# Changing a Nanobody That Targets NAD(P)H Dehydrogenase (Quinone)

Target, NAD(P)H dehydrogenase (quinone) from Phaseoleae: MAVKIYIVYYSMYGHIEKLAKKVQEGVNSVEGAEATLWQVPETLPSEELAKLRALPKSIVPIIHPNQLPEADSFIFGFPTRFGMMAAQFKAFLDSTEELCKTQRLAGKSAGIITSTSSQGGGQETTVLTAITPLAHHGMIFVPFGIRFAYSNEFGNVKEVKGGSPYGAGTYAEREGPTSIESMHAFDHGYYFANITKQLKEATA

Starting nanobody, the first template, numbered straight along the chain: EVQLQASGGGLVQAGGSLRLSCAASRSISSFDRMGWYRQAPGKQRELVASIARKDYTLYPDSVKGRFAISRDNAENTVYLQMNSLKPEDTAVYYCNTIVNFFESFWGQGTQVTVSS

This is the structural model for those sequences.
């Protein structure tokens, strides 16, 4: 059976959603792995979203917490807000209280993808602070690493790129992730799917 | 152990074309990814084209629409077709592969020089 990976995200302006689709392509390039995209619920009223000029939600389905146990592993995605995950994603995590009490997600792996609006805007701190709910659920954080960095492009200080060794990322731009950010997201999904397969096979 | 041999470089006028080849020492049908990278003097090595399983391809904006990566499993060879070449494409070009999860192998480089 193929390993089942849920990519669960919040995206207000489409940047995380586009990045998540590239991660999905990376997972799906691995034989015996498949990725499904899910959005988390919105928390803001429509008039506030209009003031923020938020995009309408896409047709990607909204996940309910009780669906999380169906997956073997997860990639969680959210914009950065003040060096932490967006409130909408935190609200979704708050709704997982019963799963946490019963440890239904324990032993499952999780990766994280992010977006930020500026250089130094907290993309690393956002991932690091998001690991704490994973720990409470007993999940295994899987970083991206620098293994798939292309000719040191990931660490090139002369060019501004989203992402870090903790996971793929994007600087929020009107047009979406750059080609380099997209390749990093693809590689993150590819790597993550292989790790998921290895963990599943070891417990078989 | 995978050995890769890159060839096909040379001197070309701006606007011209070149086709690079990367021959592998074993079947490429089992490789997880193959790619082409380039390194100009004083610069870091950068990705130029990548081809993964199910023929997913990726290109940086600097070459998108001008370069095309392809593979021929029967010949154990990956190609880079470079069109509309510019002087800034001048570099040593390297091919690379990833196998068995995370094993990375590199070929020797081939020089591409684009004169204005």
């Amino acid at each position: 059976m193929a390993v089942k990976i849920y990519i669960v995200y919040y995206s207000m302006y489409g940047h995380i959603e586009k990045l998540a689709k590239k991660v999905q392509e990376g997972v799906n390039s691995v034989e015996g792995a498949e990725a499904t995209l899910w959005q988390v619920p919105e928390t803001l009223p429509s008039e506030e979203l209009a003031k923020l000029r938020a995009l309408p939600k896409s047709i990607v389905p909204i996940i309910h917490p009780n669906q999380l146990p169906e997956a073997d592993s997860f990639i969680f995605g959210f914009p950065t807000r003040f060096g932490m995950m967006a409130a909408q994603f935190k609200a979704f995590l708050d709704s997982t209280e019963e799963l946490c009490k019963t440890q239904r997600l324990a032993g499952k792996s999780a990766g994280i993808i992010t977006s930020t609006s500026s250089q130094g805007g907290g993309q690393e701190t956002t991932v690091l602070t998001a690991i704490t709910p994973l720990a409470h659920h007993g999940m295994i954080f899987v970083p991206f690493g620098i293994r798939f960095a292309y000719s040191n492009e990931f660490g090139n200080v002369k060019e501004v790129k989203g992402g870090s060794p903790y996971g793929a990322g994007t600087y929020a731009e009107r047009e979406g992730p750059t080609s380099i950010e997209s390749m990093h997201a693809f590689d993150h999904g590819y790597y993550f799917a292989n790790i998921t397969k290895q963990l599943k096979e070891a417990t078989a | 152990e995978v050995q890769l041999q890159a060839s096909g470089g040379g001197l070309v006028q701006a606007g011209g074309s070149l086709r690079l080849s990367c021959a592998a020492s074993r079947s490429i049908s089992s490789f997880d990814r193959m790619g082409w990278y380039r390194q100009a003097p004083g610069k870091q090595r950068e990705l130029v084209a990548s081809i993964a399983r199910k023929d997913y391809t990726l290109y940086p904006d600097s070459v998108k629409g001008r370069f095309a990566i392809s593979r021929d499993n029967a010949e154990n060879t990956v190609y880079l077709q470079m069109n509309s070449l510019k002087p800034e494409d001048t570099a040593v070009y390297y091919c690379n592969t990833i196998v068995n999860f995370f094993e990375s192998f590199w070929g020797q480089g081939t020089q591409v020089t684009v004169s204005s």

The structures and the binding verdicts below are all computed; none of them comes from a laboratory measurement.

## L58→F with I98→H

Relative to the template, would L58→F in CDR2 together with I98→H in CDR3 be expected to raise or lower binding to the target?

Prediction: Raise it, most likely. This variant becomes the new template. L58 rests against the target's M183, while F58 reaches S182, M183 and F186. I98 gives up its contact with the target's F148, and H98 only grazes R147. The broader aromatic surface at 58 may be what helps, but the two changes are not separated.

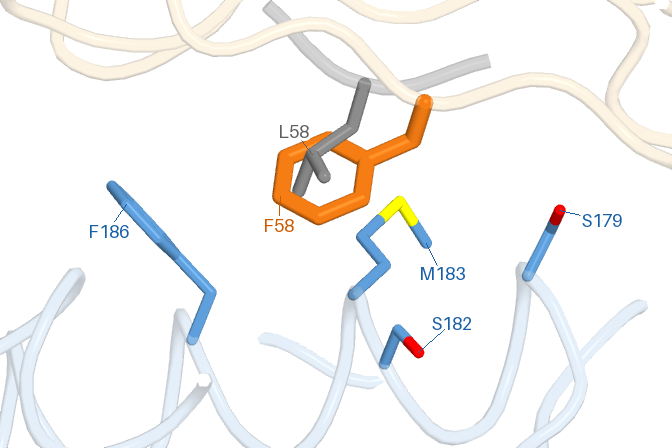
Close-up of L58→F near the target's S179, S182, M183 and F186, with the old side chain gray, the new one orange and the target's residues blue. The close-ups each come from a single predicted structure, whose polar contacts are dashed; the description keeps to bonds found in a majority of the models.

## R33→K

Imagine a version of this binder that differs from the template only by R33→K, in CDR1. How would its affinity for the target compare?

Prediction: Comparable affinity, roughly unchanged. The template stays as it is. R33 forms a salt bridge with the target's D187 and also lies against M183. K33 keeps the salt bridge but loses the M183 contact. Both side chains are positively charged, which probably matters most beside an acid.

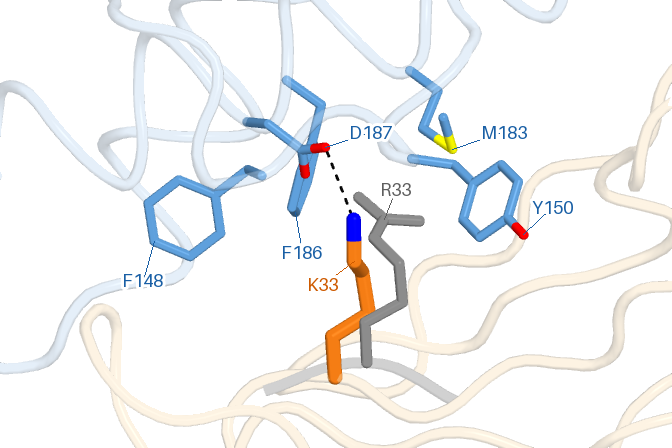
Close-up of R33→K with the target's F148, Y150, M183, F186 and D187.

## R53→F with F101→Y and F102→L

Give a verdict on R53→F in CDR2 combined with F101→Y and F102→L in CDR3: tighter, looser, or same binding?

Prediction: Looser. The template is kept. In it, R53 touches the target's Y190, F101 sits against Y190 and Y191, and F102 covers R147. For the variant, the model finds no placement it can trust, so there are no new contacts to read. The contacts cannot say which of the three changes does the harm.

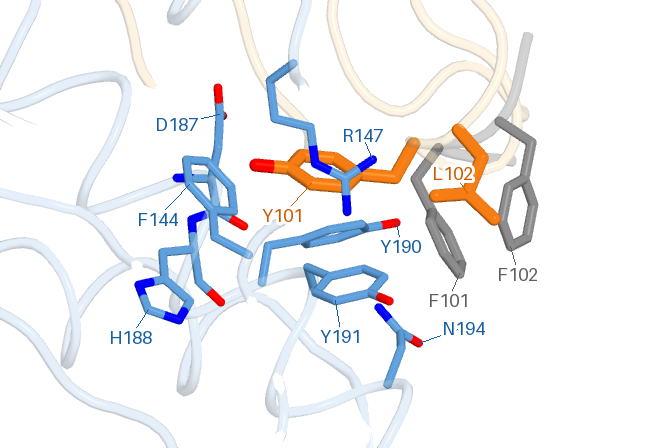
Close-up of F101→Y and F102→L with the target's F144, R147, D187, H188, Y190, Y191 and N194.

## R53→M

Say whether R53→M, a single change in CDR2, hurts or helps the binder's binding to the target.

Prediction: Helps. The variant becomes the new template. Arginine and methionine both lie against the target's Y190, so the contact list alone does not explain the gain. One plausible inference is that an uncharged, flexible side chain suits the face of an aromatic residue better than a charged one that has no acid to pair with here.

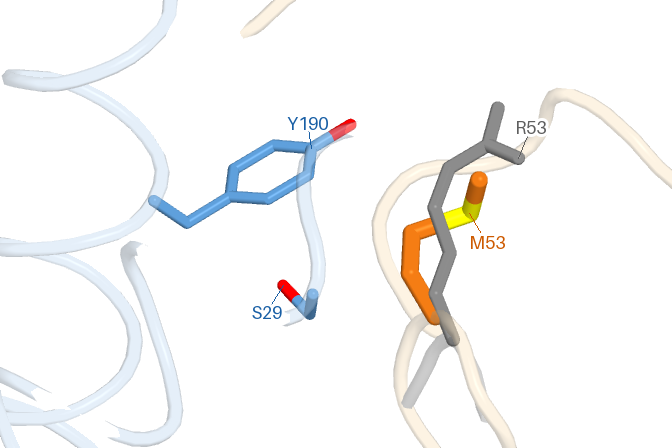
Close-up of R53→M with the target's S29 and Y190.

## F58→R with F101→A

Is binding impaired by F58→R in CDR2 and F101→A in CDR3, made together?

Prediction: Yes, severely impaired. The template does not change. F58 covers the target's S182, M183 and F186, and F101 touches F148, Y190, Y191 and N194. The variant has no reliable modelled pose. Two aromatic side chains disappear at once, which probably strips away much of the hydrophobic contact, though the share of each is unknown.

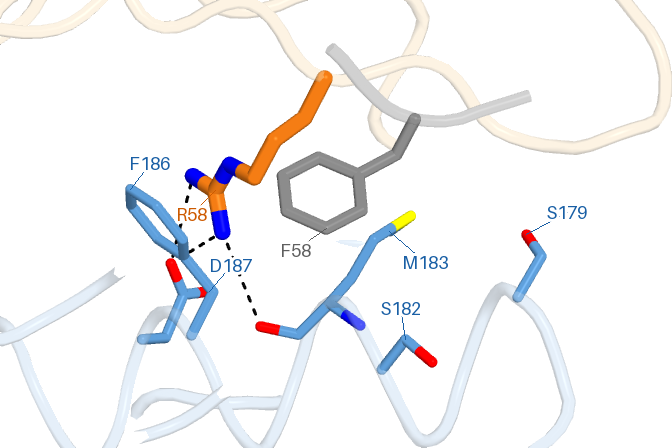
Close-up of F58→R with the target's S179, S182, M183, F186 and D187.

## R33→P

Relative to the template, would R33→P in CDR1 be expected to raise or lower binding to the target?

Prediction: Lower it, most likely, and by a large margin. The template stands. R33 contacts the target's M183 and forms the salt bridge with D187. Proline has no charge, so it cannot replace that salt bridge, and the model no longer places the binder with confidence. Losing the charge is a likely reason, since lysine at 33 keeps it and holds level.

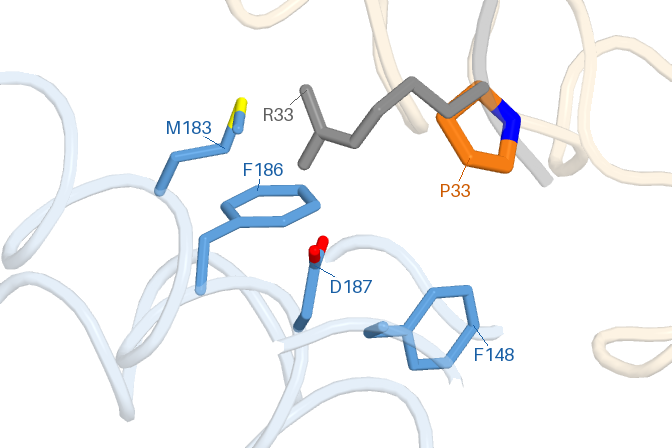
Close-up of R33→P, laid onto the earlier design's pose, with the target's F148, M183, F186 and D187.

## F58→D

Imagine a version of this binder that differs from the template only by F58→D, in CDR2. How would its affinity for the target compare?

Prediction: Lower affinity than the reference. The template is retained. F58 rests on the target's S182, M183 and F186. D58 makes only faint contact with K22, S179, S182 and M183, and F186 is left out. A small, charged side chain is probably a poor substitute for an aromatic ring against methionine and phenylalanine.

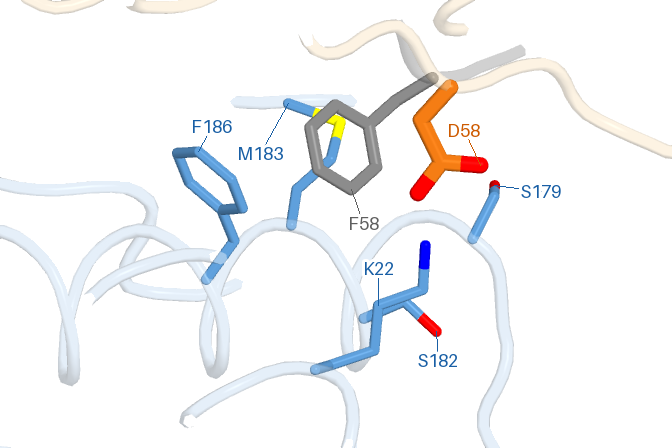
Close-up of F58→D with the target's K22, S179, S182, M183 and F186.

## Y56→L with F102→L

Give a verdict on Y56→L in CDR2 combined with F102→L in CDR3: tighter, looser, or same binding?

Prediction: Much looser. The template remains in place. Y56 touches the target's E25, S29 and F186; L56 meets F186 and Y190 instead. F102 leaves R147, and L102 settles by I146. The whole pose shifts, and D32 loses its hydrogen bond to Y190. Two aromatic rings are gone, a likely contributor, but the pair cannot be split.

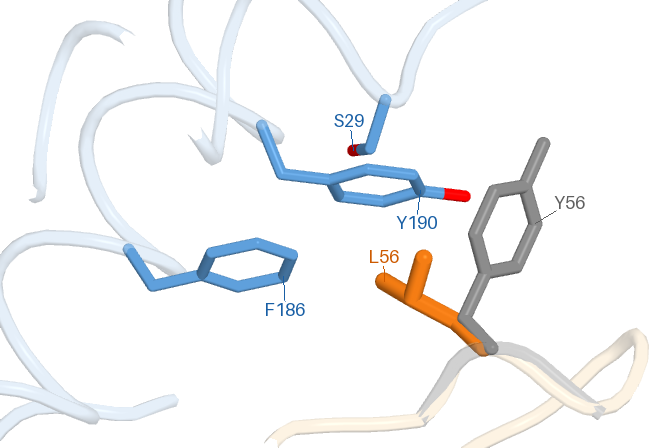
Close-up of Y56→L, with the old binder laid onto the new pose, and the target's S29, F186 and Y190.

## K54→R with F102→P

Say whether K54→R in CDR2 and F102→P in CDR3, together, hurt or help the binder's binding to the target.

Prediction: They hurt. The template carries on unchanged. K54 touches the target's S29; R54 keeps that contact and adds a hydrogen bond to the backbone of N28. In CDR3, P102 has no steady contact where F102 met R147, and F101 loses Y190 and N194. The CDR3 losses probably outweigh the gain at 54.

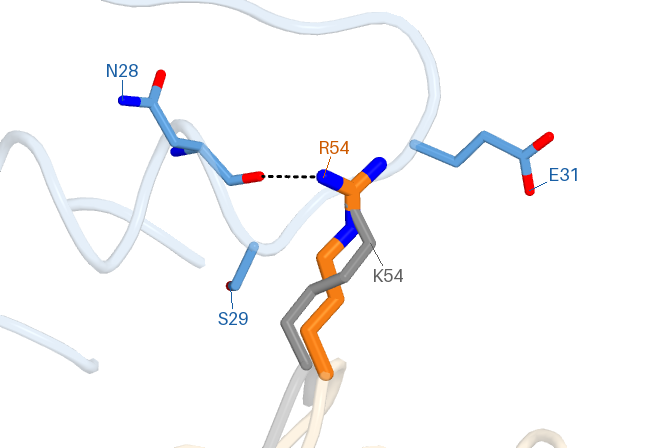
Close-up of K54→R with the target's N28, S29 and E31.

## S50→I

Is binding impaired by S50→I, a single change in CDR2?

Prediction: Yes, impaired. The template holds. S50 scarcely meets the target's M183, whereas I50 presses firmly against it, and F102 gains Y191. Yet M53 loses its contact with Y190. The added bulk at 50 may disturb its neighbors, so a better local contact need not mean a better predicted interface.

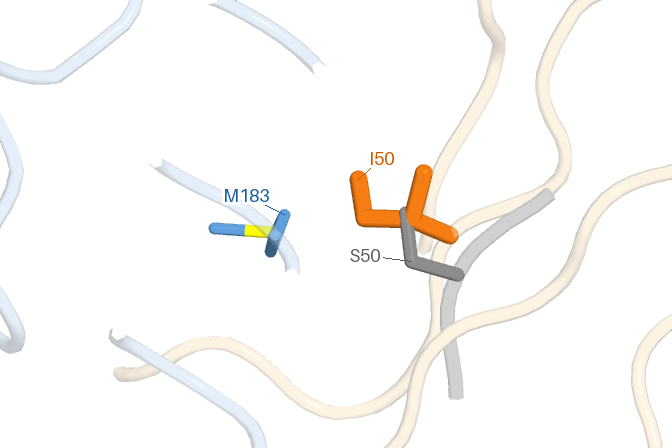
Close-up of S50→I with the target's M183.

## Y56→K with F101→Q

Relative to the template, would Y56→K in CDR2 together with F101→Q in CDR3 be expected to raise or lower binding to the target?

Prediction: Lower it, most likely, and strongly. The template is not replaced. K56 trades the target's E25 and F186 for V30 and E31, keeping S29. Q101 gains a hydrogen bond to R147 but gives up F148, Y190, Y191 and N194. The pose moves, and A52, M53 and K54 all lose contacts. Polar side chains probably cannot replace the aromatic contact lost here.

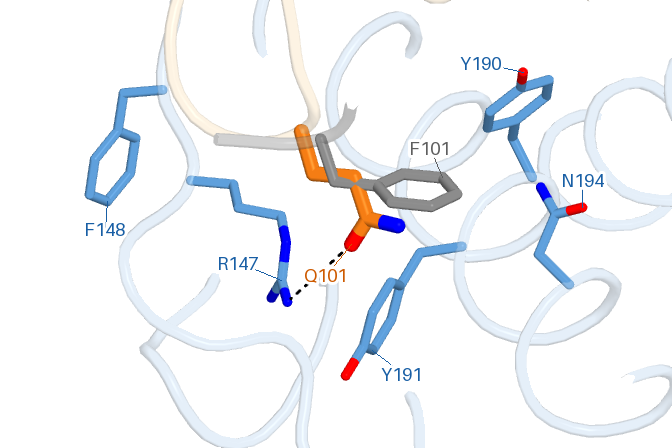
Close-up of F101→Q with the target's R147, F148, Y190, Y191 and N194.

## D32→E

Imagine a version of this binder that differs from the template only by D32→E, in CDR1. How would its affinity for the target compare?

Prediction: Lower affinity than the reference. The template stays. D32 hydrogen-bonds to the target's Y190 and touches F148 as well. E32 still lies against Y190, but the hydrogen bond and the F148 contact are gone. The charge is the same, so the extra length of glutamate is the likely problem.

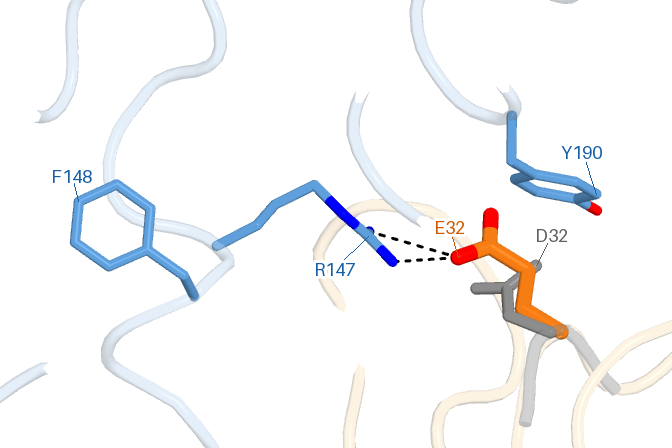
Close-up of D32→E with the target's R147, F148 and Y190.

## R33→K, Now Beside M53

Give a verdict on R33→K in CDR1, asked again now that the template carries M53: tighter, looser, or same binding?

Prediction: Tighter. This variant becomes the template. K33 keeps the salt bridge with the target's D187, drops M183, and adds contact with F148, including a hydrogen bond to its backbone. F102 also gains Y191. The same change made no difference before M53 was present, so its benefit may depend on context, and the estimate deserves some caution.

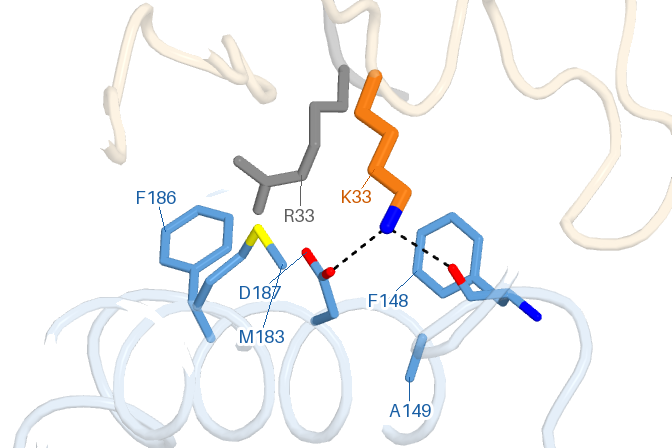
Close-up of R33→K with the target's F148, A149, M183, F186 and D187.

## S50→V with F101→L and S104→E

Say whether S50→V in CDR2, with F101→L and S104→E in CDR3, hurts or helps the binder's binding to the target.

Prediction: Helps. The variant is carried forward as the template. V50 rests against the target's Y150 and M183, where S50 hardly met M183. L101 keeps the contacts F101 had with Y190, Y191 and N194. E104 comes only lightly near R147. Y37 gains Y150, and M53 gains S29. The added hydrophobic contact around 50 is a plausible reason, but the three changes arrive together.

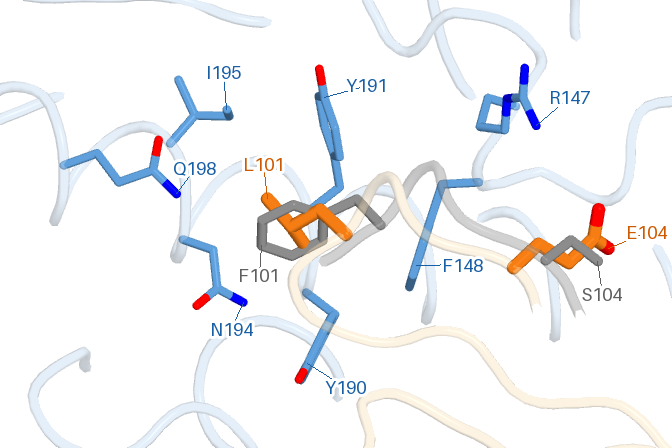
Close-up of F101→L and S104→E with the target's R147, F148, Y190, Y191, N194, I195 and Q198.

## A52→G with F58→R

Is binding impaired by A52→G and F58→R, both in CDR2?

Prediction: Yes, impaired. The template is kept. G52 loses the target's F186. R58 gains a salt bridge with D187 and still touches M183 and F186, but leaves S182. L47 picks up Y150, while V50 loses M183, M53 loses S29 and Y56 loses E25. The new charge pair probably does not repay the contact lost around it.

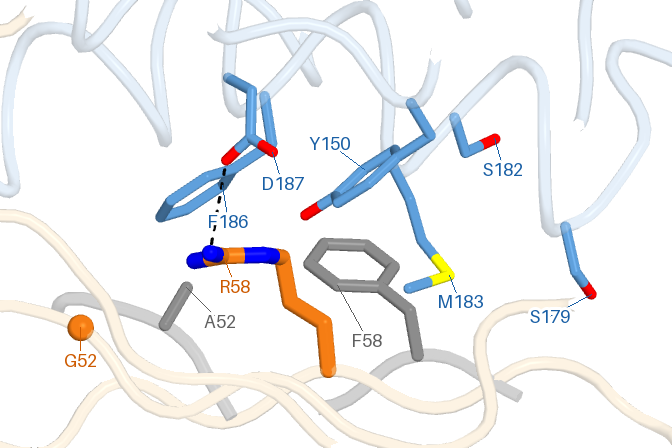
Close-up of F58→R and A52→G with the target's Y150, S179, S182, M183, F186 and D187.

## V50→L with Y56→L

Relative to the template, would V50→L and Y56→L, both in CDR2, be expected to raise or lower binding to the target?

Prediction: Lower it, most likely, by a large margin. The template does not move. V50 contacts the target's Y150 and M183, and Y56 contacts E25 and F186. The variant gives no dependable pose, so its new contacts cannot be read. Leucine is larger than valine and lacks tyrosine's ring, and either mismatch could contribute.

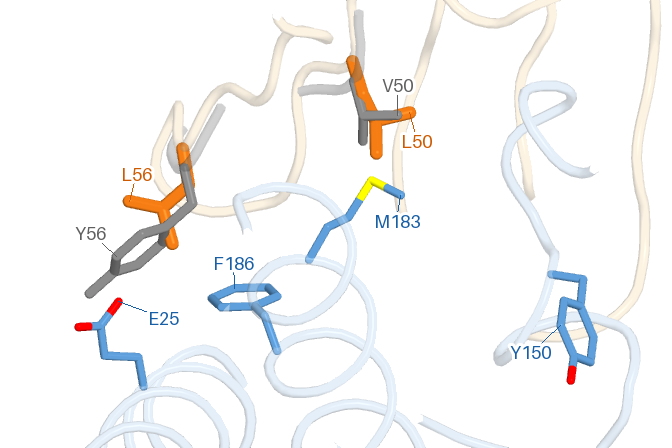
Close-up of Y56→L and V50→L with the target's E25, Y150, M183 and F186.

## A52→P with M53→I and F102→W

Imagine a version of this binder that differs from the template by A52→P and M53→I in CDR2 and F102→W in CDR3. How would its affinity for the target compare?

Prediction: Far lower affinity than the reference. The template remains. P52 still meets the target's F186. I53 keeps Y190 but loses S29, and Y56 loses E25. W102 keeps Y191 and adds I195, a hydrogen bond to Y191 and a backbone hydrogen bond to R147. Those gains sit oddly with so large a predicted drop, which the contacts do not explain.

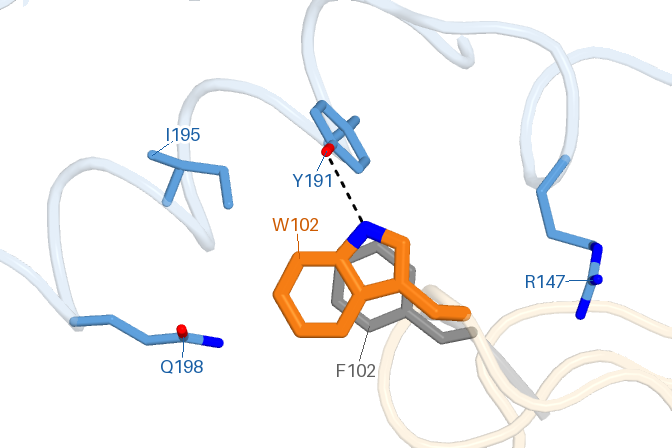
Close-up of F102→W with the target's R147, Y191, I195 and Q198.

## The Final Design

The best predicted design is the last template, carrying K33, V50, M53, F58, H98, L101 and E104. It is predicted to bind far better than the starting nanobody: EVQLQASGGGLVQAGGSLRLSCAASRSISSFDKMGWYRQAPGKQRELVAVIAMKDYTFYPDSVKGRFAISRDNAENTVYLQMNSLKPEDTAVYYCNTHVNLFEEFWGQGTQVTVSS

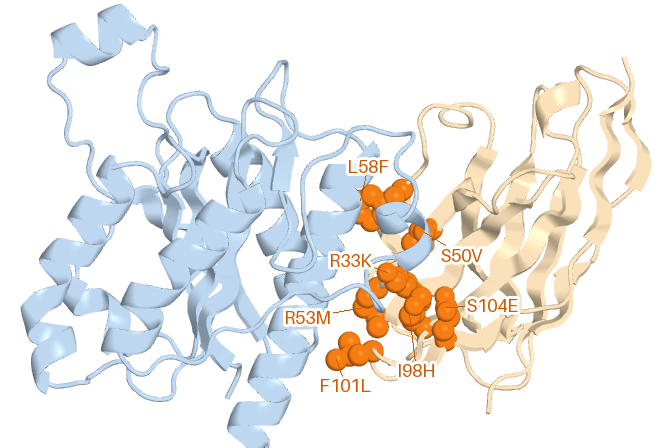
The whole final complex, with the target pale blue, the binder pale orange, and the side chains that differ from the start shown as orange spheres.

## What This Target Wants from a Binder

The predictions favor a mostly hydrophobic binder surface with a few well-placed polar contacts. The target offers M183, F186, Y150, F148, Y190 and Y191, with the acid D187 among them.

At 33, they favor a positive charge facing D187: lysine matches or beats arginine, and proline fails badly. At 32, aspartate is preferred to the longer glutamate.

In CDR2, position 58 favors phenylalanine over M183 and F186. Aspartate alone does worse, and arginine does worse in both of its combinations. Position 50 seems to suit valine, although it arrived with other changes; isoleucine alone is worse, and leucine fails alongside Y56→L. At 53, methionine is the clear choice over arginine, while phenylalanine and isoleucine appear only in losing combinations. Tyrosine at 56 and alanine at 52 look worth keeping, though their replacements were never tested alone.

In CDR3, position 101 appears to want a hydrophobic side chain against Y190 and Y191. Leucine is accepted, while alanine and glutamine accompany large losses; tyrosine also sits in a losing set. Phenylalanine at 102 is the safest choice, since leucine, proline and tryptophan all appear in weaker variants, again never alone. The separate worth of H98 and E104 remains unknown.

What to avoid, then, is removing the charge at 33, putting charge at 58, or adding bulk at 50 merely to gain one more contact.